Scientist: The target is a DUF892 family protein from Dyadobacter, possibly just one domain of it, and the binder is a 63-residue minibinder.

Target: MQESDSINVDKGDLEEFFAHHLNKIYTAKTLLVSELPQLLDNAHFTDLREAIDHTIEDVKQQILRMDKIYELLPIAFSKVHSNGMNGMMEDSFSDIKLHSDNPELRDMSILFYLQTIECIEMATFQVLEMVFVKLKNDQVKKLIRQNYEASKADRTLFLLISAKYISTV

Starting binder: SDKRREFLQGLLDFIRENGFDTSNLDEAAIERAIEGESALAFARVLREARVDLDSALQAFLAQ

This is the structural model for those sequences.
């Protein structure tokens, strides 16, 4: 094993790491809220359509909580492009098109994308919360935790719908 | 359609039988969610009752 088992990251570097990844998830959530109406238009079954409507409102609330984080910290928002997130979005719409004549597979393609994106966003908020333990401001920690819980709840909802759909096969 | 209602009922039965605290569960609301086959309504009732639906669903699917 390595001889050094300690990490020596100064607080300023940790703050920059936090800011970069907060900008990244803010950008991703803004993109998600802009594409959810398109996903809704492609959704066939009522249960999924209701879940997407709920998620639109929930992601808007997550963005508002992040707006509050920017107010509480000396961080200016700067857009951070993600090739990975854009690629997942493009693949999702390609799969929707591939299954355009099969409403069940089209809905499952939407669910796969939404579950996957929420897992990534859960992980991002979880890491941000762990990084922020080393920084001041209990209010910011609570806001990050609320966004983590919201993403987890949305992922769980999409998993429940997926499992329900599969049980009818 | 009967299978979808059966799935939600099966998950609820699993939750009751497998150590989750359902003491705050709104019985009328959960019955309406199952009758309506609404995953969103079902999830909301469990969240209000503070049941960990994610853990329950993962355990249910693993059996």
């Amino acid at each position: 094993m390595q001889e050094s088992d300690s990490i020596n990251v100064d607080k300023g570097d940790l703050e920059e790491f936090f800011a970069h990844h907060l900008n990244k998830i803010y950008t991703a959530k803004t993109l998600l809220v802009s594409e959810l109406p398109q996903l809704l238009d492609n959704a066939h079954f009522t249960d999924l359509r209701e879940a997407i409507d709920h998620t639109i409102e929930d992601v808007k609330q997550q963005i508002l909580r992040m707006d509050k984080i920017y107010e509480l910290l000396p961080i200016a928002f700067s857009k951070v492009h993600s090739n990975g997130m854009n690629g997942m979005m493009e693949d999702s719409f390609s799969d929707i098109k591939l299954h355009s004549d099969n409403p069940e597979l089209r809905d499952m393609s939407i669910l796969f994308y939404l579950q996957t994106i929420e897992c990534i966003e859960m992980a991002t908020f979880q890491v941000l919360e762990m990084v922020f333990v080393k920084l001041k401001n209990d209010q910011v920690k609570k806001l990050i935790r609320q966004n983590y819980e919201a993403s987890k709840a949305d992922r769980t909802l999409f998993l429940l719908i997926s499992a329900k759909y599969i049980s009818t096969v | 359609s009967d299978k979808r209602r059966e799935f939600l009922q099966g998950l609820l039965d699993f939750i009751r039988e497998n150590g989750f605290d359902t003491s705050n569960l709104d019985e009328a609301a959960i019955e309406r969610a199952i009758e309506g086959e609404s995953a969103l309504a079902f999830a909301r009732v469990l969240r209000e009752a503070r049941v960990d639906l994610d853990s329950a669903l993962q355990a249910f699917l693993a059996q």

Where does the binder sit?

Colleague: On a mostly helical site, spanning the target's Asp47 to His54 and Glu149 to Val169. It mixes nonpolar residues such as Leu157, Leu159 and Leu160 with charged ones such as Glu50, Arg155 and Lys164. Every structure and outcome we discuss is computed, not measured.

Scientist: Each candidate is compared with the reference, the best binder so far. Take L53F, in the binder's fourth helix, where Leu53 rests on the target's Thr156. How does it stack up?

Colleague: Roughly level in predicted binding, so the reference stays. The ring keeps Thr156 and also reaches the target's Leu160, without evident benefit.

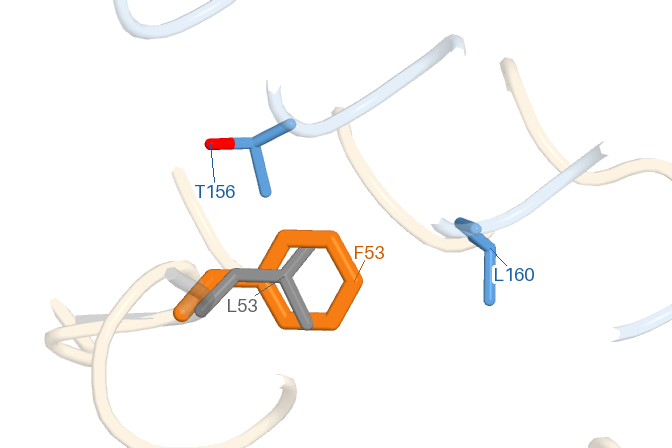
L53F beside the target's Thr156 and Leu160, with the old side chain gray, the new one orange and target residues blue. The close-ups each come from a single predicted structure, whose polar contacts are dashed; the text goes by what most predictions agree on, which may be fewer bonds.

Scientist: Leu40, in the binder's third helix, lies against the target's Glu50 and His54. Does L40E make the binder stickier?

Colleague: No, less sticky in the predictions. The glutamate hydrogen-bonds to His54 and touches the target's Leu157, but sits close to Glu50. Repulsion between the two acids probably outweighs the new bond.

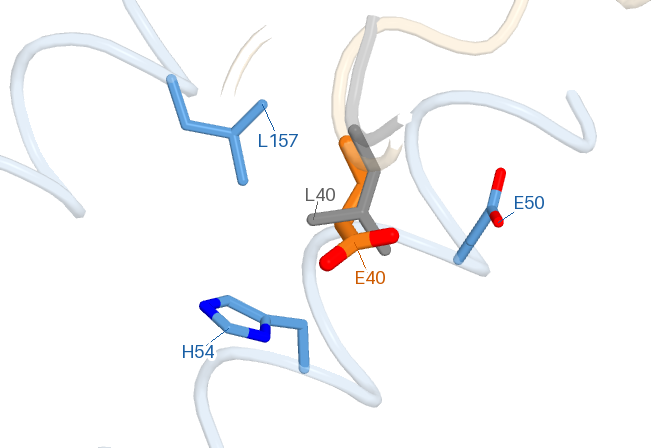
L40E with the target's Glu50, His54 and Leu157.

Scientist: What does L53E do to affinity, replacing the leucine on the target's Thr156?

Colleague: Predicted affinity decreases. The glutamate only grazes the target's Ala153 and Thr156, so it seems to give up a nonpolar contact without finding a partner for its charge.

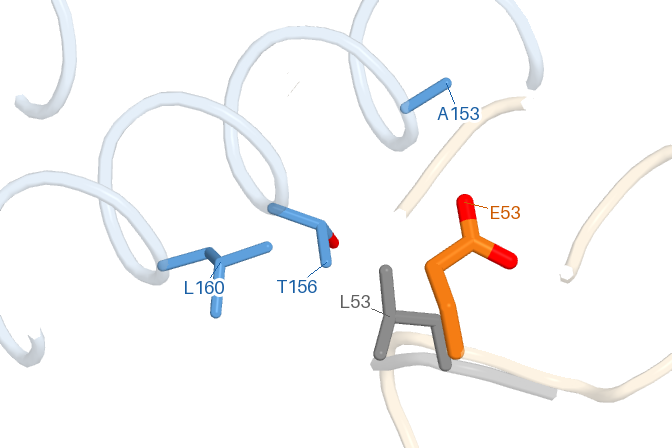
L53E with the target's Ala153, Thr156 and Leu160.

Scientist: Arg4, in the binder's first helix, lies against the target's Lys164 and Thr168. Is binding lost with R4E?

Colleague: No, the prediction is a gain, and this becomes the reference. Glu4 keeps both contacts and forms a salt bridge with Lys164. Turning a like-charged pair into an attractive one is the likely reason, even though the binder's Ser38 loses its hydrogen bond to the target's Glu50.

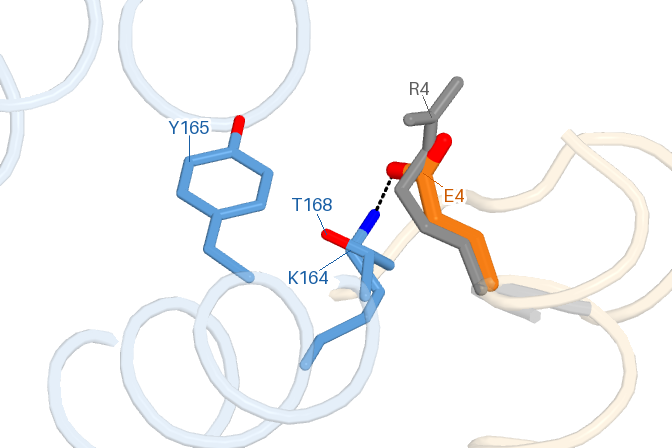
R4E with the target's Lys164, Tyr165 and Thr168.

Scientist: That loop residue, Ser38, now only brushes the target's Asp47 and Glu50. How does S38A affect recognition?

Colleague: Modelled recognition looks essentially the same, and the reference stands. Alanine just skims Asp47, suggesting that the serine hydroxyl contributes little at this point.

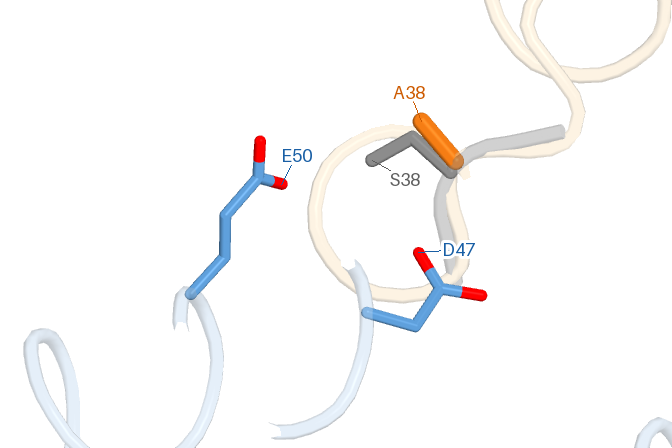
S38A with the target's Asp47 and Glu50.

Scientist: Leu61, in the binder's fourth helix, meets the target's Leu159 and Ala163. How does L61V compare with the reference?

Colleague: About level in the predictions, so it isn't kept. The shorter valine loses Leu159 and hardly reaches Ala163. Those contacts near the binder's end appear dispensable.

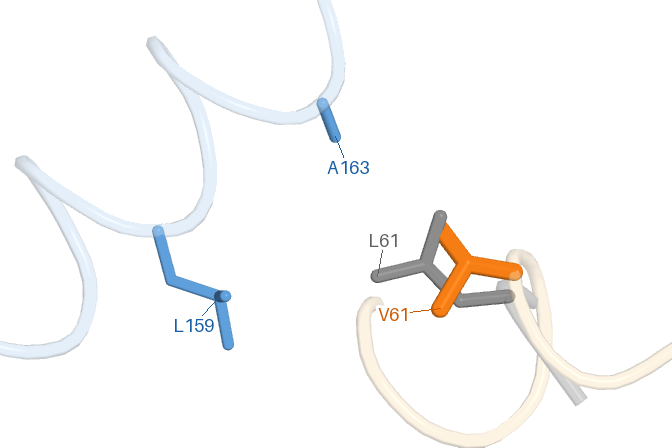
L61V with the target's Leu159 and Ala163.

Scientist: In this reference, the binder's Leu40 touches the target's Glu50, His54 and Leu157. Is L40I stickier?

Colleague: No, it's predicted to be about equally sticky, and leucine stays. Isoleucine meets the same residues, as might be expected of an equally large nonpolar side chain.

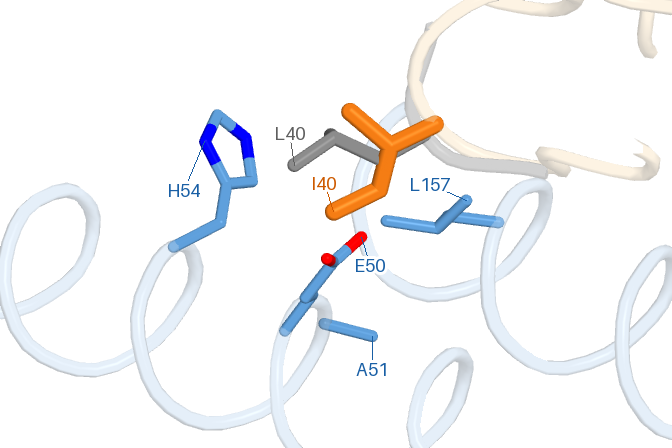
L40I with the target's Glu50, Ala51, His54 and Leu157.

Scientist: And the same swap at Leu53, over the target's Thr156? Evaluate L53I for affinity.

Colleague: Computed affinity decreases. Isoleucine makes only glancing contact with the target's Thr156 and Leu160. It branches closer to the backbone than leucine or phenylalanine, which may put its bulk in the wrong place and also suits a helix less than leucine does.

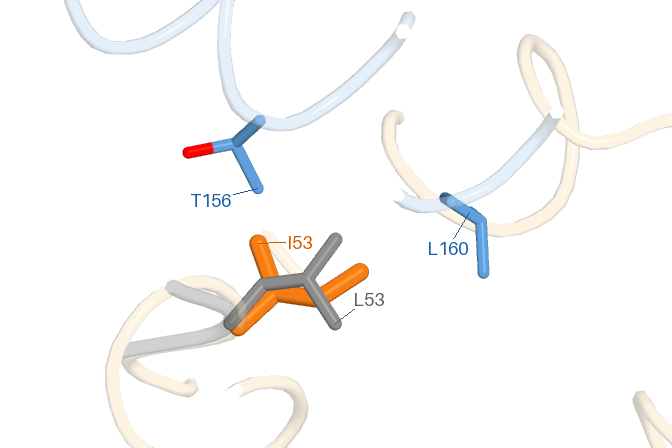
L53I with the target's Thr156 and Leu160.

Scientist: Is binding lost with L61F, changing the leucine against the target's Leu159 and Ala163?

Colleague: Yes, predicted binding declines. Phenylalanine touches the same residues, so the contacts don't explain it. With valine tolerated, the ring may simply be too bulky.

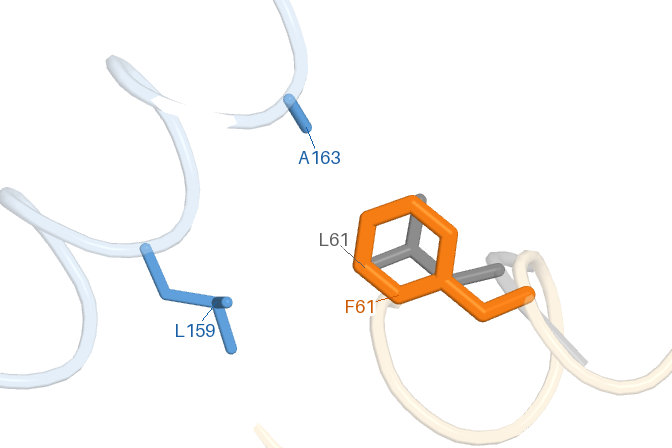
L61F with the target's Leu159 and Ala163.

Scientist: In the binder's first helix, Leu8 leans on the target's Lys164 and Leu11 grazes its Leu160. What happens to recognition with L8E+L11N?

Colleague: It suffers badly in the predictions, which give no reliable placement of the binder, so new contacts can't be described. Making both leucines polar could disturb the binder's own hydrophobic core, but their effects can't be separated.

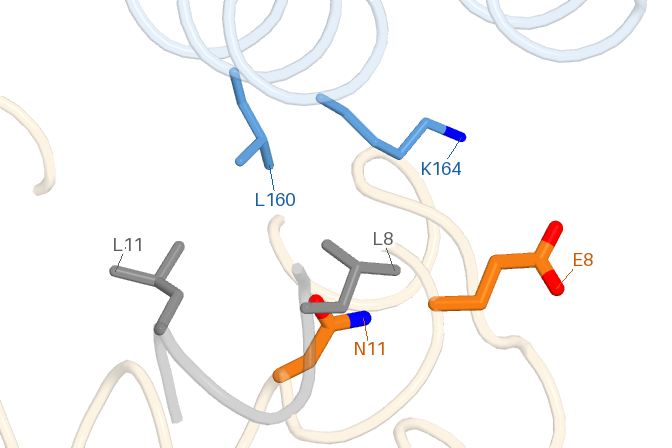
L8E+L11N laid onto the reference's pose, with the target's Leu160 and Lys164.

Scientist: Ala39, in the binder's third helix, nestles against the target's Leu160 and Ile161, with a backbone hydrogen bond to its Asp47. Where does A39Y stand against the reference?

Colleague: Far behind in predicted binding. Tyrosine contacts those residues and the target's Lys164, but the backbone bond disappears. The binder's Arg47 gains the target's Ala153, yet its first helix suffers: Lys3 leaves the target's Thr168, Phe7 and Leu8 leave Lys164, and Glu4 approaches the like-charged Asp47. The ring probably wedges the binder out of position.

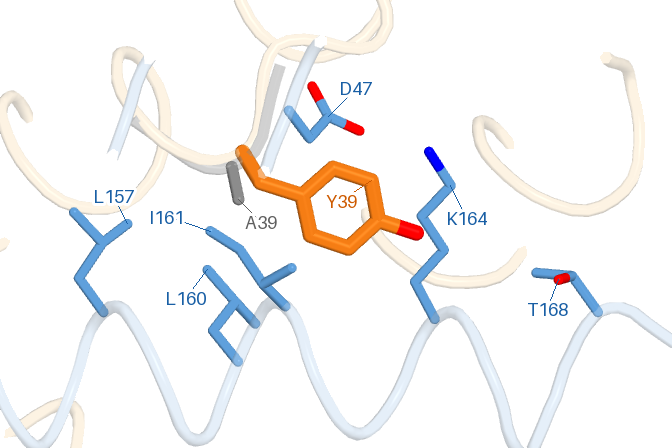
A39Y with the target's Asp47, Leu160, Ile161 and Lys164.

Scientist: A39K+R47Y changes that same alanine along with the binder's Arg47, which lightly touches the target's Ala153. Is it stickier?

Colleague: No, it's predicted to be far less sticky. Lys39 forms a salt bridge with the target's Asp47, but loses the backbone bond and sits near the target's positive Lys164. Tyr47 finds no lasting contact, and the binder's first helix again sheds contacts. Crowding at position 39 would fit both candidates, though R47Y may contribute here.

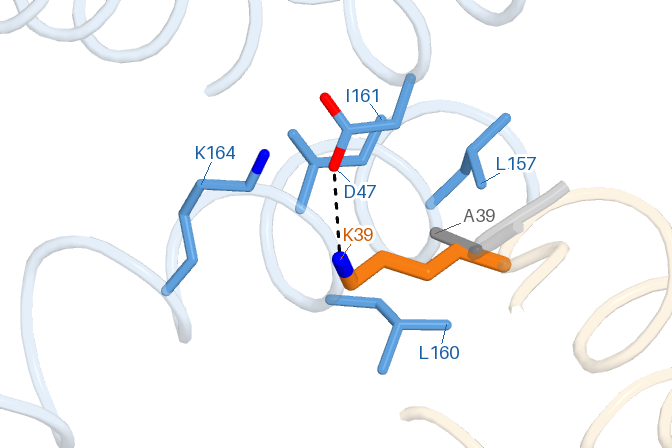
A39K with the target's Asp47, Leu160, Ile161 and Lys164.

Scientist: The binder's Arg5 has no consistent target contact, and its Ala43, in the third helix, just reaches the target's Leu157. What is the effect of R5K+A43W on affinity?

Colleague: Predicted affinity increases, and both mutations enter the reference. Trp43 spreads across the target's His54, Ala153, Thr156 and Leu157 and hydrogen-bonds to the Ala153 backbone. The binder's Arg47 also settles against Ala153, while Lys5 stays off the target. Filling unused space with tryptophan is a plausible explanation, although neither mutation is tested alone.

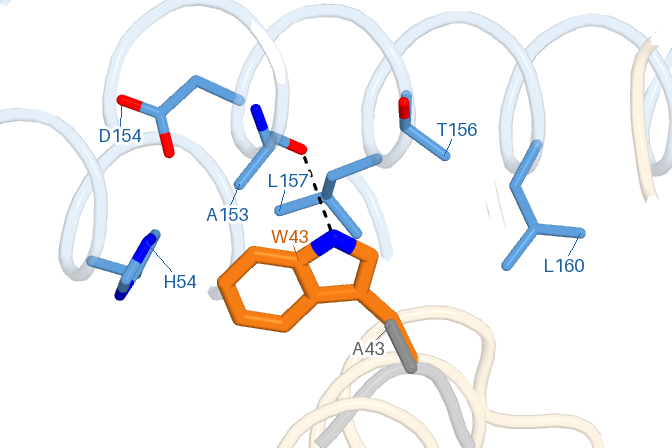
A43W with the target's His54, Ala153, Thr156 and Leu157.

Scientist: Is binding lost with L40F, replacing the leucine on the target's Glu50, His54 and Leu157?

Colleague: No, modelled binding improves, making this the reference. Phe40 keeps those contacts, adds the target's Ala51 and makes a backbone hydrogen bond to its Asp47, although the binder's Leu8 slips off the target's Lys164. A broad, uncharged ring seems to fill this spot better than leucine or isoleucine.

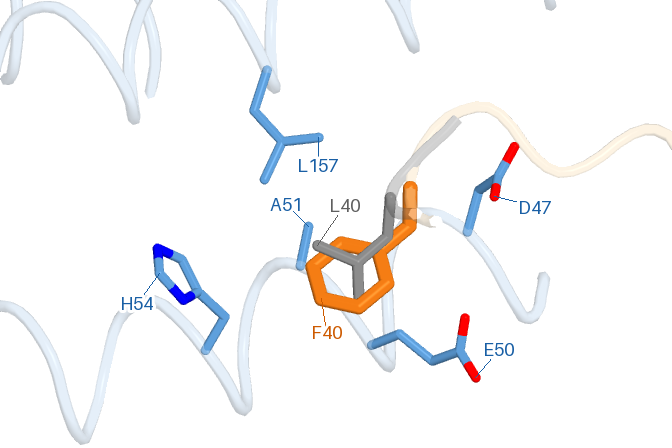
L40F with the target's Asp47, Glu50, Ala51, His54 and Leu157.

Scientist: What about recognition with S38H, where the binder's serine still only skims the target's Asp47 and Glu50?

Colleague: Predicted recognition suffers. Histidine hydrogen-bonds to Glu50, but the binder's Lys3 loses a hydrogen bond to the backbone of the target's Thr168. Since alanine is tolerated earlier, the larger side chain may be shifting the binder.

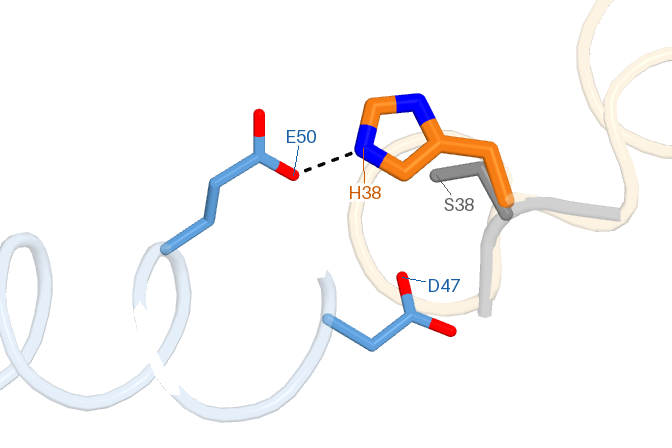
S38H with the target's Asp47 and Glu50.

Scientist: The binder's Trp43 covers the target's His54, Ala153 and Leu157, bonding to the Ala153 backbone, while its loop residue Arg50 makes no stable contact. How does W43S+R50G stack up?

Colleague: Behind the reference in the predictions. Serine loses the hydrogen bond and only brushes the target's Leu157 and Leu160, and the binder's Leu61 leaves the target's Ala163. That fits a useful role for tryptophan, but Gly50, though also off the target, could matter by loosening the loop.

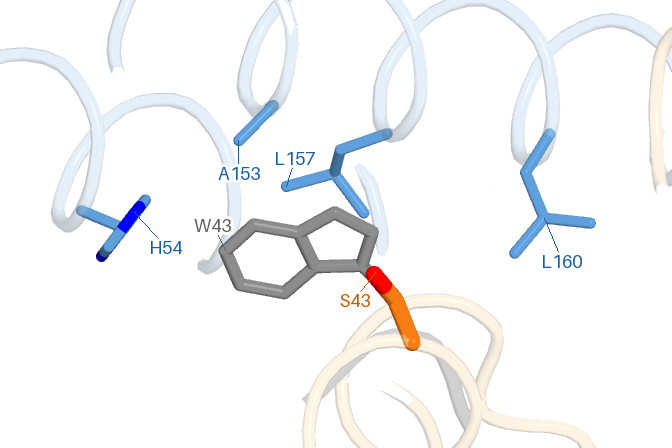
W43S with the target's His54, Ala153, Leu157 and Leu160.

Scientist: F40M+D54E changes that phenylalanine between the target's Glu50, Ala51, His54 and Leu157, plus Asp54 in the binder's fourth helix. The aspartate touches the target's Lys152, salt-bridges to Arg155 and hydrogen-bonds to Thr156. Is the candidate stickier?

Colleague: No, less sticky as modelled. Methionine keeps all of phenylalanine's contacts. Glu54 keeps the Arg155 salt bridge and adds one to Lys152, but loses the Thr156 hydrogen bond. Either that loss or methionine's flexibility could be responsible.

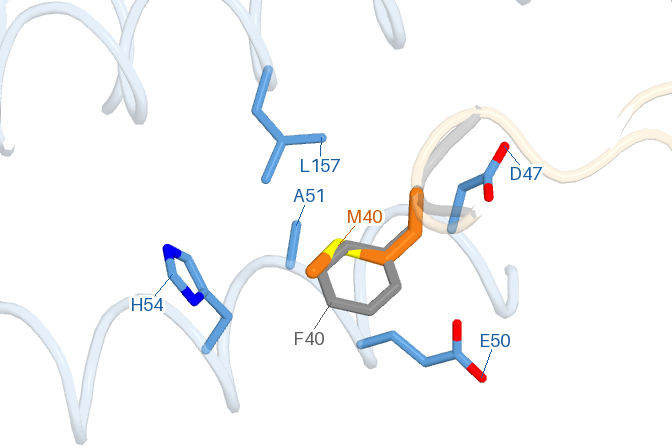
F40M with the target's Asp47, Glu50, Ala51, His54 and Leu157.

Scientist: Evaluate L53Y+D54I for affinity. It replaces the binder's leucine on the target's Thr156, and the aspartate bonded to Arg155 and Thr156.

Colleague: Predicted affinity falls sharply. Tyr53 still rests on Thr156, but Ile54 has neither polar bond and scarcely reaches the target's Lys152, Arg155 and Thr156. The binder's Leu61 also loses the target's Leu159. Because phenylalanine is tolerated at 53, I suspect the missing aspartate, though this pair doesn't isolate it.

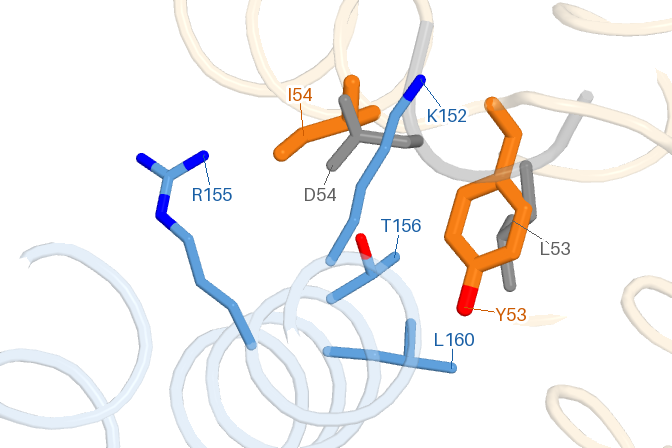
L53Y+D54I with the target's Lys152, Arg155, Thr156 and Leu160.

Scientist: Which design comes out best overall?

Colleague: The one carrying R4E+R5K+L40F+A43W. Its predicted binding is far better than the starting binder's, and its interface is modelled with confidence.

Final binder: SDKEKEFLQGLLDFIRENGFDTSNLDEAAIERAIEGESAFAFWRVLREARVDLDSALQAFLAQ

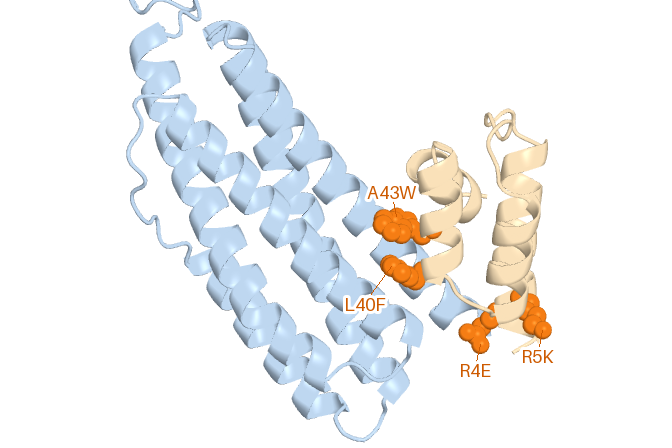
The whole final complex, with the target pale blue, the binder pale orange and side chains that differ from the start as orange spheres.

Scientist: So what does this target want from a binder?

Colleague: The predictions favor aromatic side chains around the target's His54 and Leu157: phenylalanine at binder position 40 and, on evidence from paired mutations, tryptophan at 43. They favor acids facing the target's positive residues: glutamate at 4 for Lys164 and probably aspartate at 54 for Arg155 and Thr156. A small alanine at 39 fits against the target's Leu160 and Ile161. Leucine or phenylalanine suits 53, and leucine or valine suits 61. The binder's Phe7 and Leu57 also cover the nonpolar stretch around the target's Leu160, though neither is varied.

They disfavor bulk at binder position 39, histidine at 38, phenylalanine at 61, an acid at 40 beside the target's Glu50, glutamate or isoleucine at 53, and making 8 and 11 polar together. A new hydrogen bond or salt bridge is not enough on its own, so the predictions favor side chains that fit their space while preserving the contacts around them.